The target was an Hpt domain-containing protein from Eubacteriales.

Target sequence: MNRNDALRAYGVNLNEVMERFINDEALYYDCLNAFIDDPSFYGLHDAILAKEYETAFHHAHTLKGVASNLGLSPLLTAVADIVEPLRKHDYSNLEQQYDAVRTEREKLQQILAG

Starting nanobody binder, numbered sequentially along its chain: QVQLVEYGGGSVQAGGYLRLSCVASGSIFNFLFMGWYRQAPGKERELVASIVIGRPPRYADSVKGRFTISRDNAKNTVYLQMNSLKPEDTAVYYCAAFDKEADYPYYWGQGTQVTVSS

Predicted structure:
């Protein structure tokens, strides 16, 4: 399975995303590779562990914006599911919510490695 | 809102050089990508050079070895040094950027004309 087929299976609408990237597929993949290593993934977890919830919200919000624009729907859902509790100061389930984000990041790392 | 403004376009003879700059204005902190595209009359817009954070610069095959992209993060500016210019390089050159923190993160400048005469 090529990477485009793997991204489609993951949930990316490549036609919609390519319109946004003016059919520059190489740019899209460069942005994906840069994003999956974005320090906000580690910054989110570190902030949760330190109970720095305003910082955690900022990292989660950044991840949400980029995931949305790269068309990464399952990751976007996972990130959105932690952004809303953080906005509402509901910290009761943050490790499980973060684990969902980590899981989606790992799936994308495997797609980009293959 | 971020705005991109291109500078440095103009007319030169073949074999000459130009340096383009693209200045991002507004709140400007976290671009994932900045780069240059060009569009010749009757042709589609094509990538010329790009910088994505953490990755080496990328160039169109037609400009490799002649053009160099660089970025000054402190000034939110990307440059395109264009050497050994050819008539085929004649186009409107557009700056583009992808801001990681905006809801509509993909921005284009208005373009600057580059004309290379034989």
């Amino acid at each position: 399975m090529n990477r485009n087929d793997a991204l489609r299976a993951y949930g990316v609408n490549l036609n919609e995303v390519m319109e946004r990237f003016i059919n520059d597929e190489a740019l899209y993949y460069d942005c994906l590779n840069a994003f999956i290593d974005d320090p906000s993934f580690y910054g989110l977890h570190d902030a949760i562990l330190a109970k720095e919830y305003e910082t955690a919200f900022h990292h989660a919000h950044t991840l949400k914006g980029v995931a949305s624009n790269l068309g990464l729907s399952p990751l976007l859902t996972a990130v959105a599911d932690i952004v809303e509790p953080l906005r509402k100061h509901d910290y009761s389930n943050l490790e499980q919510q973060y684990d969902a984000v980590r899981t989606e990041r790992e799936k994308l790392q495997q797609i980009l490695a293959g | 809102q971020v705005q991109l403004v291109e500078y440095g376009g103009g007319s030169v003879q073949a074999g000459g050089y130009l340096r383009l700059s693209c200045v991002a204005s507004g709140s400007i902190f976290n671009f994932l990508f900045m780069g240059w595209y060009r569009q010749a009359p009757g042709k589609e817009r094509e990538l010329v050079a790009s910088i994505v954070i953490g990755r080496p610069p990328r160039y169109a095959d037609s400009v490799k070895g002649r053009f160099t992209i660089s970025r000054d993060n402190a000034k939110n500016t990307v440059y395109l040094q264009m050497n050994s210019l050819k008539p085929e390089d004649t186009a409107v050159y557009y700056c583009a950027a992808f801001d990681k923190e905006a809801d509509y993160p993909y921005y284009w400048g208005q373009g600057t004309q580059v004309t290379v005469s034989s």

All structures and binding effects described here were predicted by computation, not measured.

## Trial 1

The first binder replacements were L32I in CDR1, R58P in CDR2 and Y106S in CDR3. L32 had rested on target C31, R58 had formed salt bridges with target D24 and D30 while touching A26, and Y106 had grazed target R20 and L27. With these made, predicted binding went down sharply. No reliable pose emerged, but proline could not have kept the salt bridges, a plausible cost. The starting design was retained.

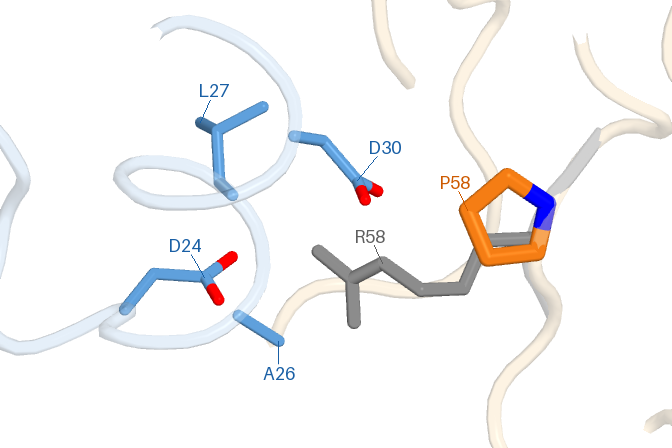
R58P overlaid on the earlier pose near target D24, A26 and D30, with the old side chain gray, the new one orange and target residues blue. In every panel, a dashed line is a polar contact in that particular model; the discussion ignores those that don't recur across predictions.

## Trial 2

L32Y, K100R and Y106N altered the contact with target C31, a CDR3 lysine that paired with target D38 and touched V66, and the lightly engaged tyrosine. When they were introduced, the modelled complex was weaker. Its geometry was uncertain; since arginine preserved the charge, side-chain shape may have mattered.

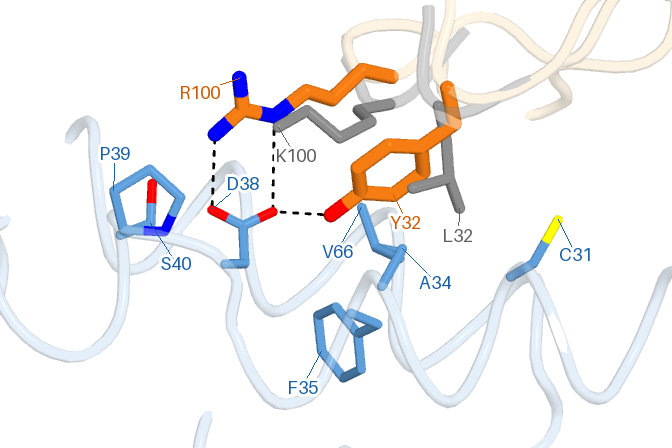
L32Y and K100R near target C31, D38 and V66.

## Trial 3

V52I and R55K in CDR2 accompanied F98N in CDR3. V52 had lain against target D30 and C31, R55 had paired with target D30 and touched N33, and F98 had covered target F21, N69 and L70. In silico, the set lowered affinity greatly. No dependable pose was found, although a small polar asparagine seemed ill suited to the largely nonpolar patch beneath the ring.

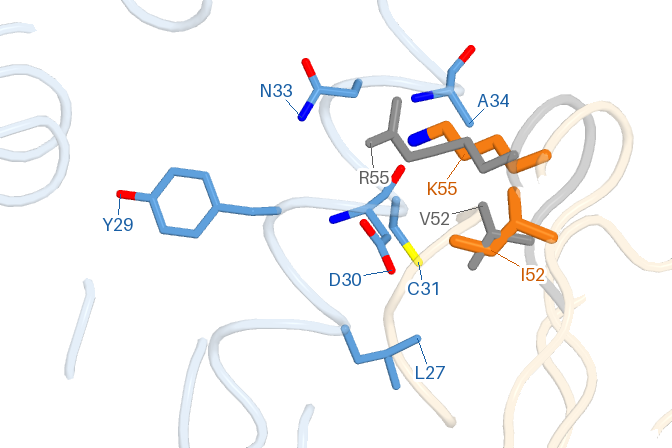
R55K and V52I overlaid on the earlier pose near target D30, C31 and N33.

## Trial 4

R55Q, F98W and D103G replaced the arginine paired with target D30, the ring on target F21, N69 and L70, and a CDR3 aspartate that grazed target N69. Predicted binding went up, and this became the best design so far.

W98 kept the old ring's partners and added target C31 and V66, while the G103 backbone hydrogen-bonded to target N69. Q55 touched target D30 without a salt bridge. Elsewhere, binder Y37 lost its hydrogen bond to target D24, and binder K100 its contact with target V66. The broader ring and new backbone bond probably outweighed these losses, though no replacement was tested alone.

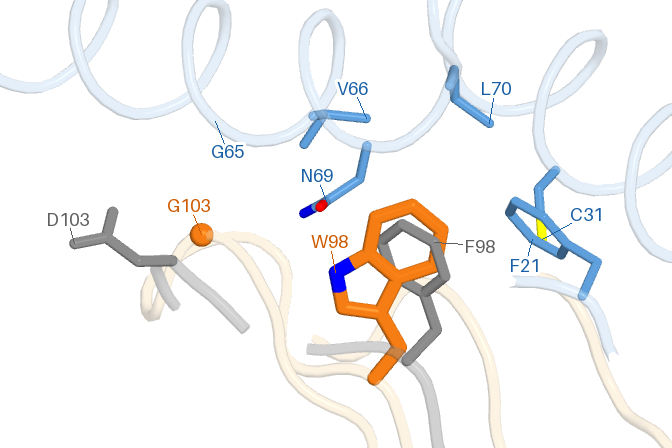
F98W and D103G with target F21, C31, V66, N69 and L70.

## Trial 5

Q55N, W98R and G103L changed the same positions, which now touched target D30, the patch around F21, and N69, respectively. With them introduced, the computed complex was far weaker. The binder could not be placed reliably; burying a charged arginine among nonpolar groups was a likely penalty.

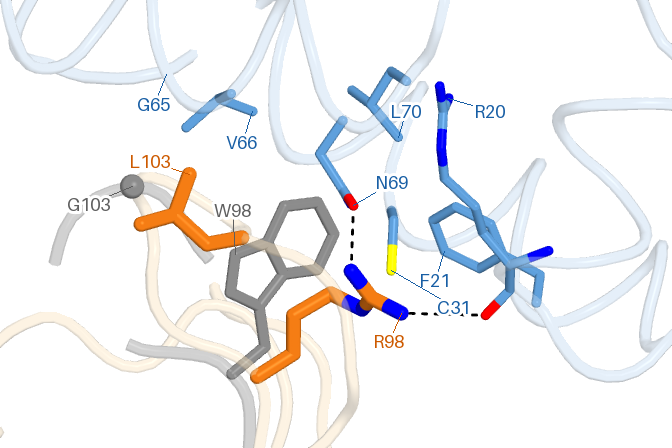
W98R and G103L near target F21, V66, N69 and L70.

## Trial 6

I53P replaced a CDR2 residue that brushed target A34, and G103L the glycine bonded to target N69. The pair was predicted to lower affinity greatly. No trustworthy contacts were available, but adding proline and removing glycine both restrict a backbone, and either might have distorted its loop.

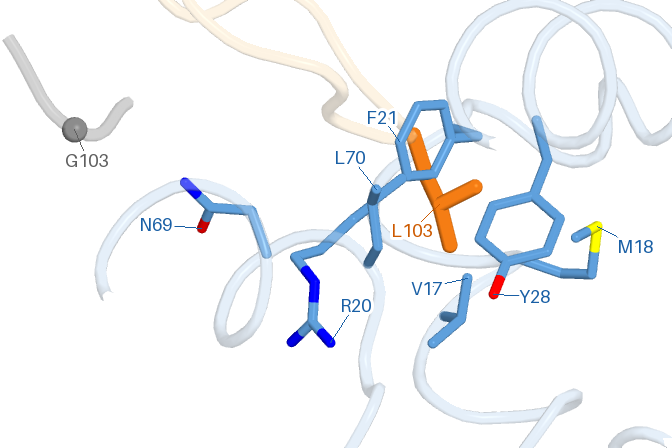
G103L overlaid on the earlier pose near target R20, F21 and N69.

## Trial 7

I53P returned with E101D and Y104E in CDR3. The old residues had only skimmed the target, I53 at A34, E101 at H58 and T62, and Y104 at N69. Modelled binding went down steeply, with no settled pose. Such faint contacts explained little, though the recurring proline was a suspect.

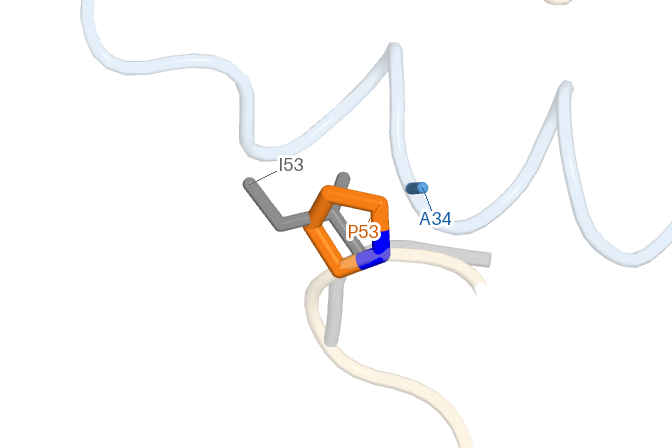
I53P overlaid on the earlier pose beside target A34.

## Trial 8

R58A removed the arginine that touched target A26 and paired with D30, while Y106L removed a ring grazing target R20, F21 and L27. When both were introduced, the predicted complex was much weaker. Its arrangement was unresolved, and as in trial 1, losing either the charge or the ring could have been responsible.

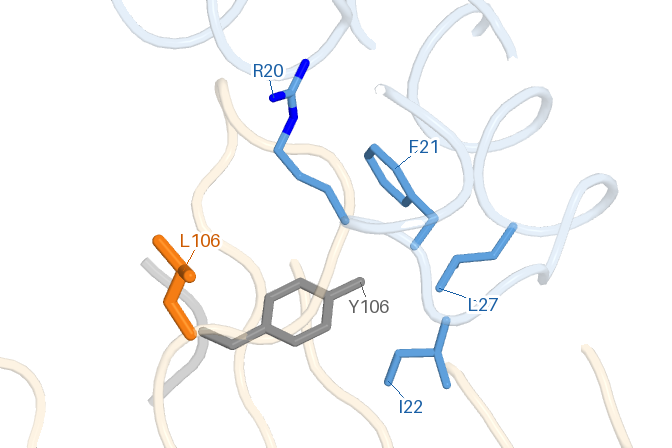
Y106L overlaid on the earlier pose near target R20, F21 and L27.

## Trial 9

Y104E, P105L and Y106F changed consecutive CDR3 residues. Y104 had brushed target N69, P105 had no persistent contact, and Y106 had skimmed target R20, F21 and L27. In silico, the set raised affinity, and all three replacements were carried forward.

L105 settled against target R20, F21 and N69, and F106 against target F21 and L27, while E104 made no lasting contact. Fuller nonpolar packing around target F21 was the likely benefit, although the contributions could not be separated.

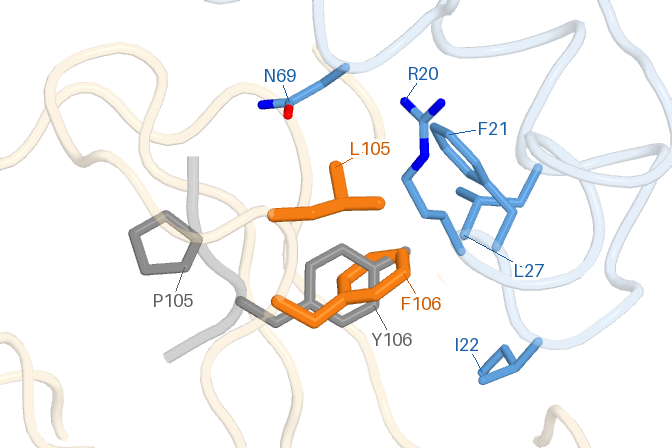
Y106F and P105L with target R20, F21, L27 and N69.

## Trial 10

Q55N shortened the side chain on target D30, while L105W and F106W enlarged the pair around target F21. With these made, computed binding went down sharply. Both tryptophans kept their predecessors' partners, but N55 only grazed target D30 and A34. That modest change did not explain so large a loss; crowding by the bigger rings was possible.

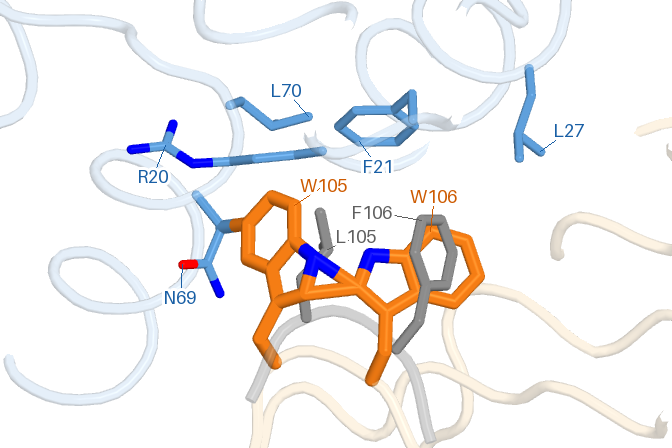
F106W and L105W with target R20, F21, L27 and N69.

## Trial 11

I53V, R58N and L105S altered the light touch on target A34, the salt bridge to target D30 and the packing against target R20, F21 and N69. Once they were introduced, the modelled complex was far weaker. No clear pose remained, perhaps because short neutral polar residues supplied neither arginine's charge nor leucine's nonpolar surface.

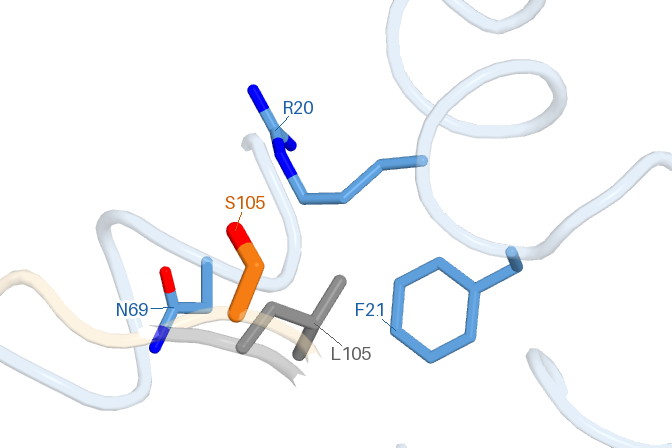
L105S near target R20, F21 and N69.

## Trial 12

V52L, I53V and L105I exchanged aliphatic residues lying, respectively, on target D30 and C31, near A34, and on R20, F21 and N69. The calculation indicated much lower affinity and gave no secure pose. All three stayed nonpolar, suggesting that size or branching mattered at one or more positions.

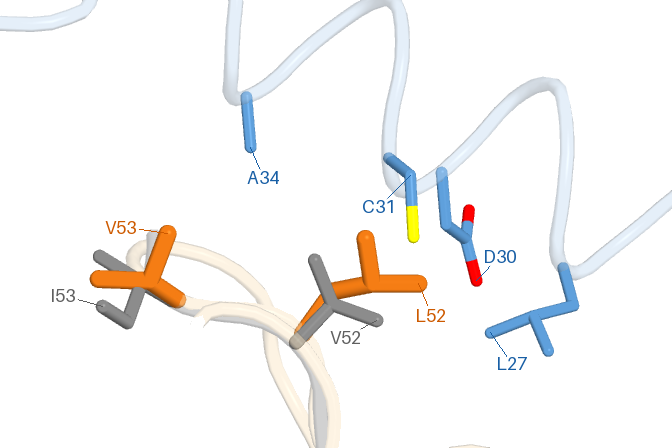
V52L and I53V overlaid on the earlier pose near target D30, C31 and A34.

## Trial 13

V52N, E101Q and F106D replaced the valine on target D30 and C31, the glutamate skimming target H58 and T62, and the ring on target F21 and L27. Predicted binding fell a long way. The new contacts were uncertain, but aspartate was probably a poor partner for those two nonpolar side chains.

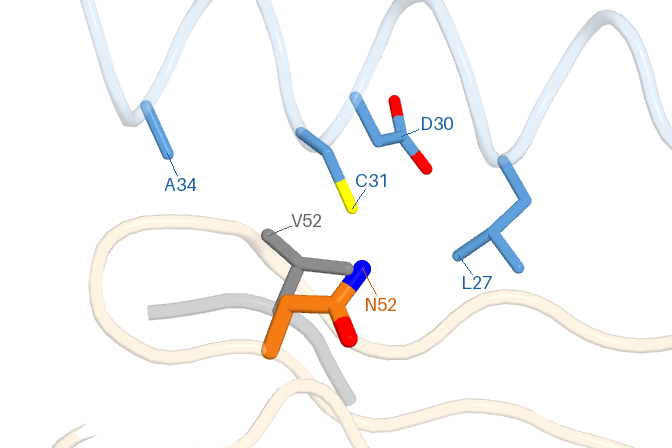
V52N overlaid on the earlier pose near target D30 and C31.

## Trial 14

G103N, L105A and F106Y changed a glycine that by now only brushed target N69, the leucine on target R20, F21 and N69, and the ring on target F21 and L27. With them in place, the computed complex was much weaker. N103 still brushed target N69, but A105 retained only target R20, and Y106 only target F21. Thinner packing was the likely cause.

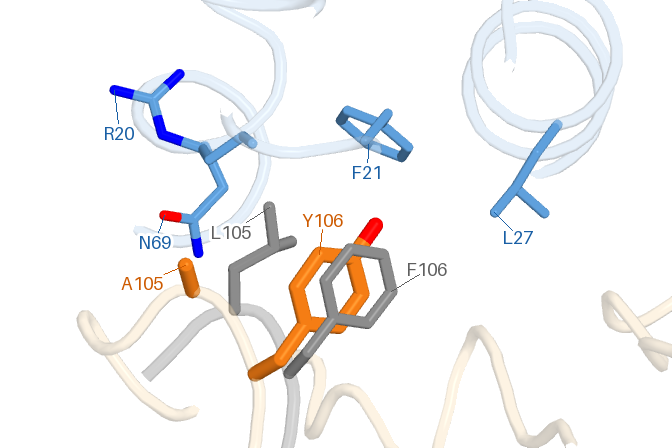
F106Y and L105A with target R20, F21, L27 and N69.

## Trial 15

F33I replaced a CDR1 ring resting on target L27, while L105S and F106N replaced the pair around target F21. In silico, affinity dropped greatly. No convincing pose was obtained, and the two polar residues had probably given up the nonpolar packing gained in trial 9.

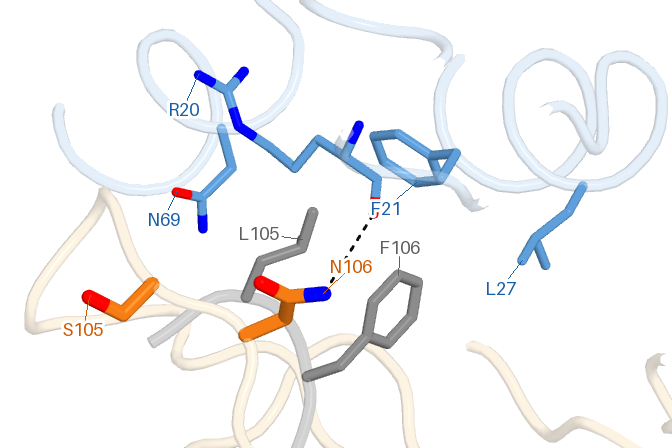
F106N and L105S near target R20, F21, L27 and N69.

## Trial 16

F33Y and F106W enlarged two rings that shared target L27, the second also touching F21. With both made, modelled binding went down steeply. Yet Y33 kept its contact, and W106 added target I22 and a hydrogen bond to the backbone of target R20. The contacts did not account for the loss, although F106W had also featured in the poor result of trial 10.

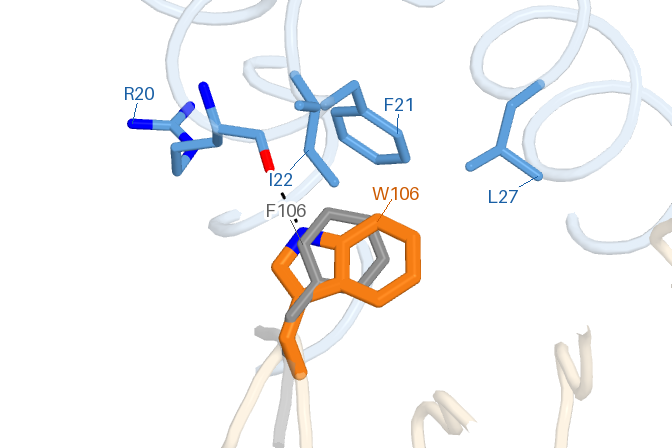
F106W with target R20, F21, I22 and L27.

## Trial 17

L32I, V52A and E101L changed the leucine on target C31, the valine on target D30 and C31, and the glutamate near target H58 and T62. When they were introduced, the predicted complex was about as tight as the best design so far, which was retained. I32 added target V66 and L101 leaned on target T62, while A52 lost target C31. Gains and losses may have cancelled.

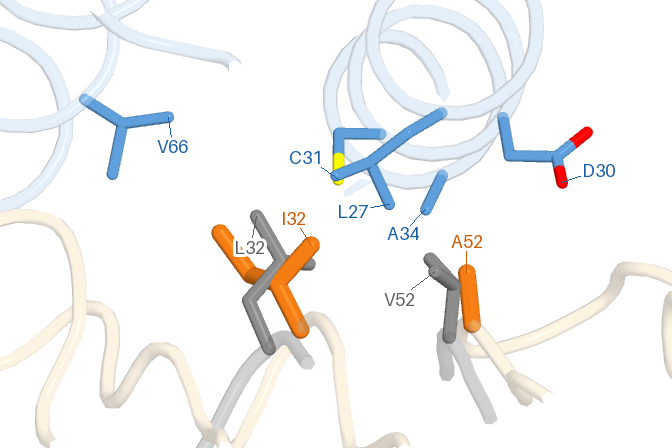
V52A and L32I with target D30, C31 and V66.

## Trial 18

L32I, K100D and L105V altered the contact with target C31, the lysine on target D38 and V66, and the leucine on target R20, F21 and N69. The set was predicted to lower affinity greatly, and the pose was indeterminate. Because L32I had been tolerated in trial 17, repulsion between binder D100 and target D38, or valine's shorter reach, seemed the likelier cause.

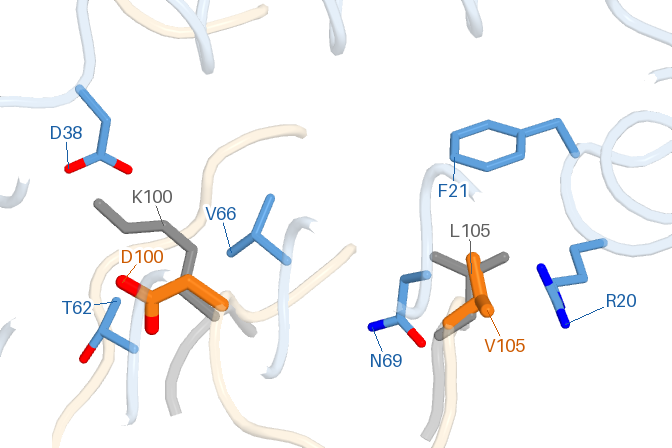
L105V and K100D near target R20, F21, D38 and N69.

## Trial 19

N30S and F33M both lay in CDR1, where N30 had no persistent target contact and F33 rested on target L27. With these made, computed binding went up, and both were kept. M33 still touched target L27, and S30 remained unengaged. Flexible methionine may have fitted better, or serine may have helped the loop, but the contacts did not reveal why.

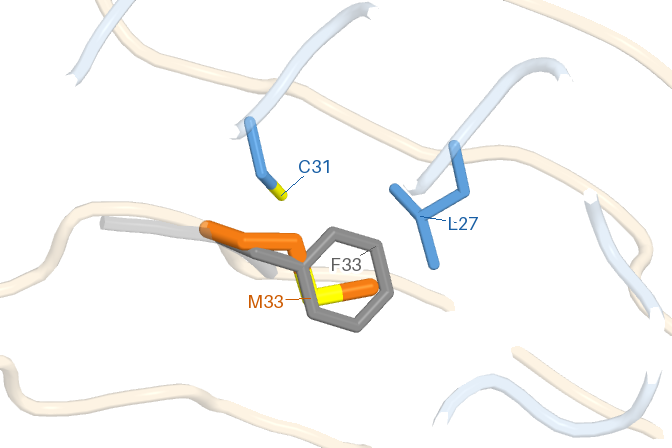
F33M with target L27 and C31.

## The resulting design

The best design overall carried N30S, F33M, R55Q, F98W, D103G, Y104E, P105L and Y106F. It was predicted to bind far better than the start, with a confidently modelled interface.

Final sequence: QVQLVEYGGGSVQAGGYLRLSCVASGSIFSFLMMGWYRQAPGKERELVASIVIGQPPRYADSVKGRFTISRDNAKNTVYLQMNSLKPEDTAVYYCAAWDKEAGELFYWGQGTQVTVSS

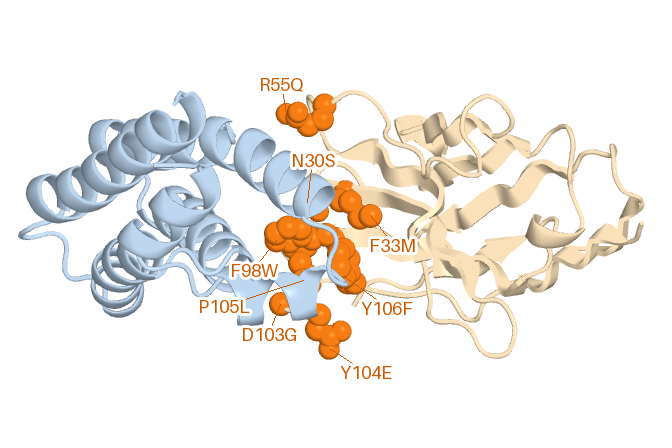
The final complex, with the target pale blue, the binder pale orange and side chains that differ from the start as orange spheres.

## What the predictions favored

The predictions favored a fitted nonpolar cluster around target F21: tryptophan at binder position 98, reaching also to target C31, V66, N69 and L70, with leucine at 105 and phenylalanine at 106. In the final model, binder Y37, F106 and W108 met target I22, binder M33 covered target L27, and the aliphatic binder residues L32 and V52 shared target C31.

Around this cluster, the preferred designs kept positive side chains at binder positions 58 and 100, opposite target D30 and D38. Neutral glutamine sufficed at 55, glycine was retained at 103, and binder E101 ended with a hydrogen bond to target H58.

Since replacements always came in groups, the cautions remained inferences. Predicted binding suffered in variants with proline at binder position 53, loss of positive charge at 58 or 100, asparagine or arginine at 98, or any tested departure from leucine at 105 and phenylalanine at 106. At those last two positions, the models appeared to reward a matching shape over greater bulk or extra contacts.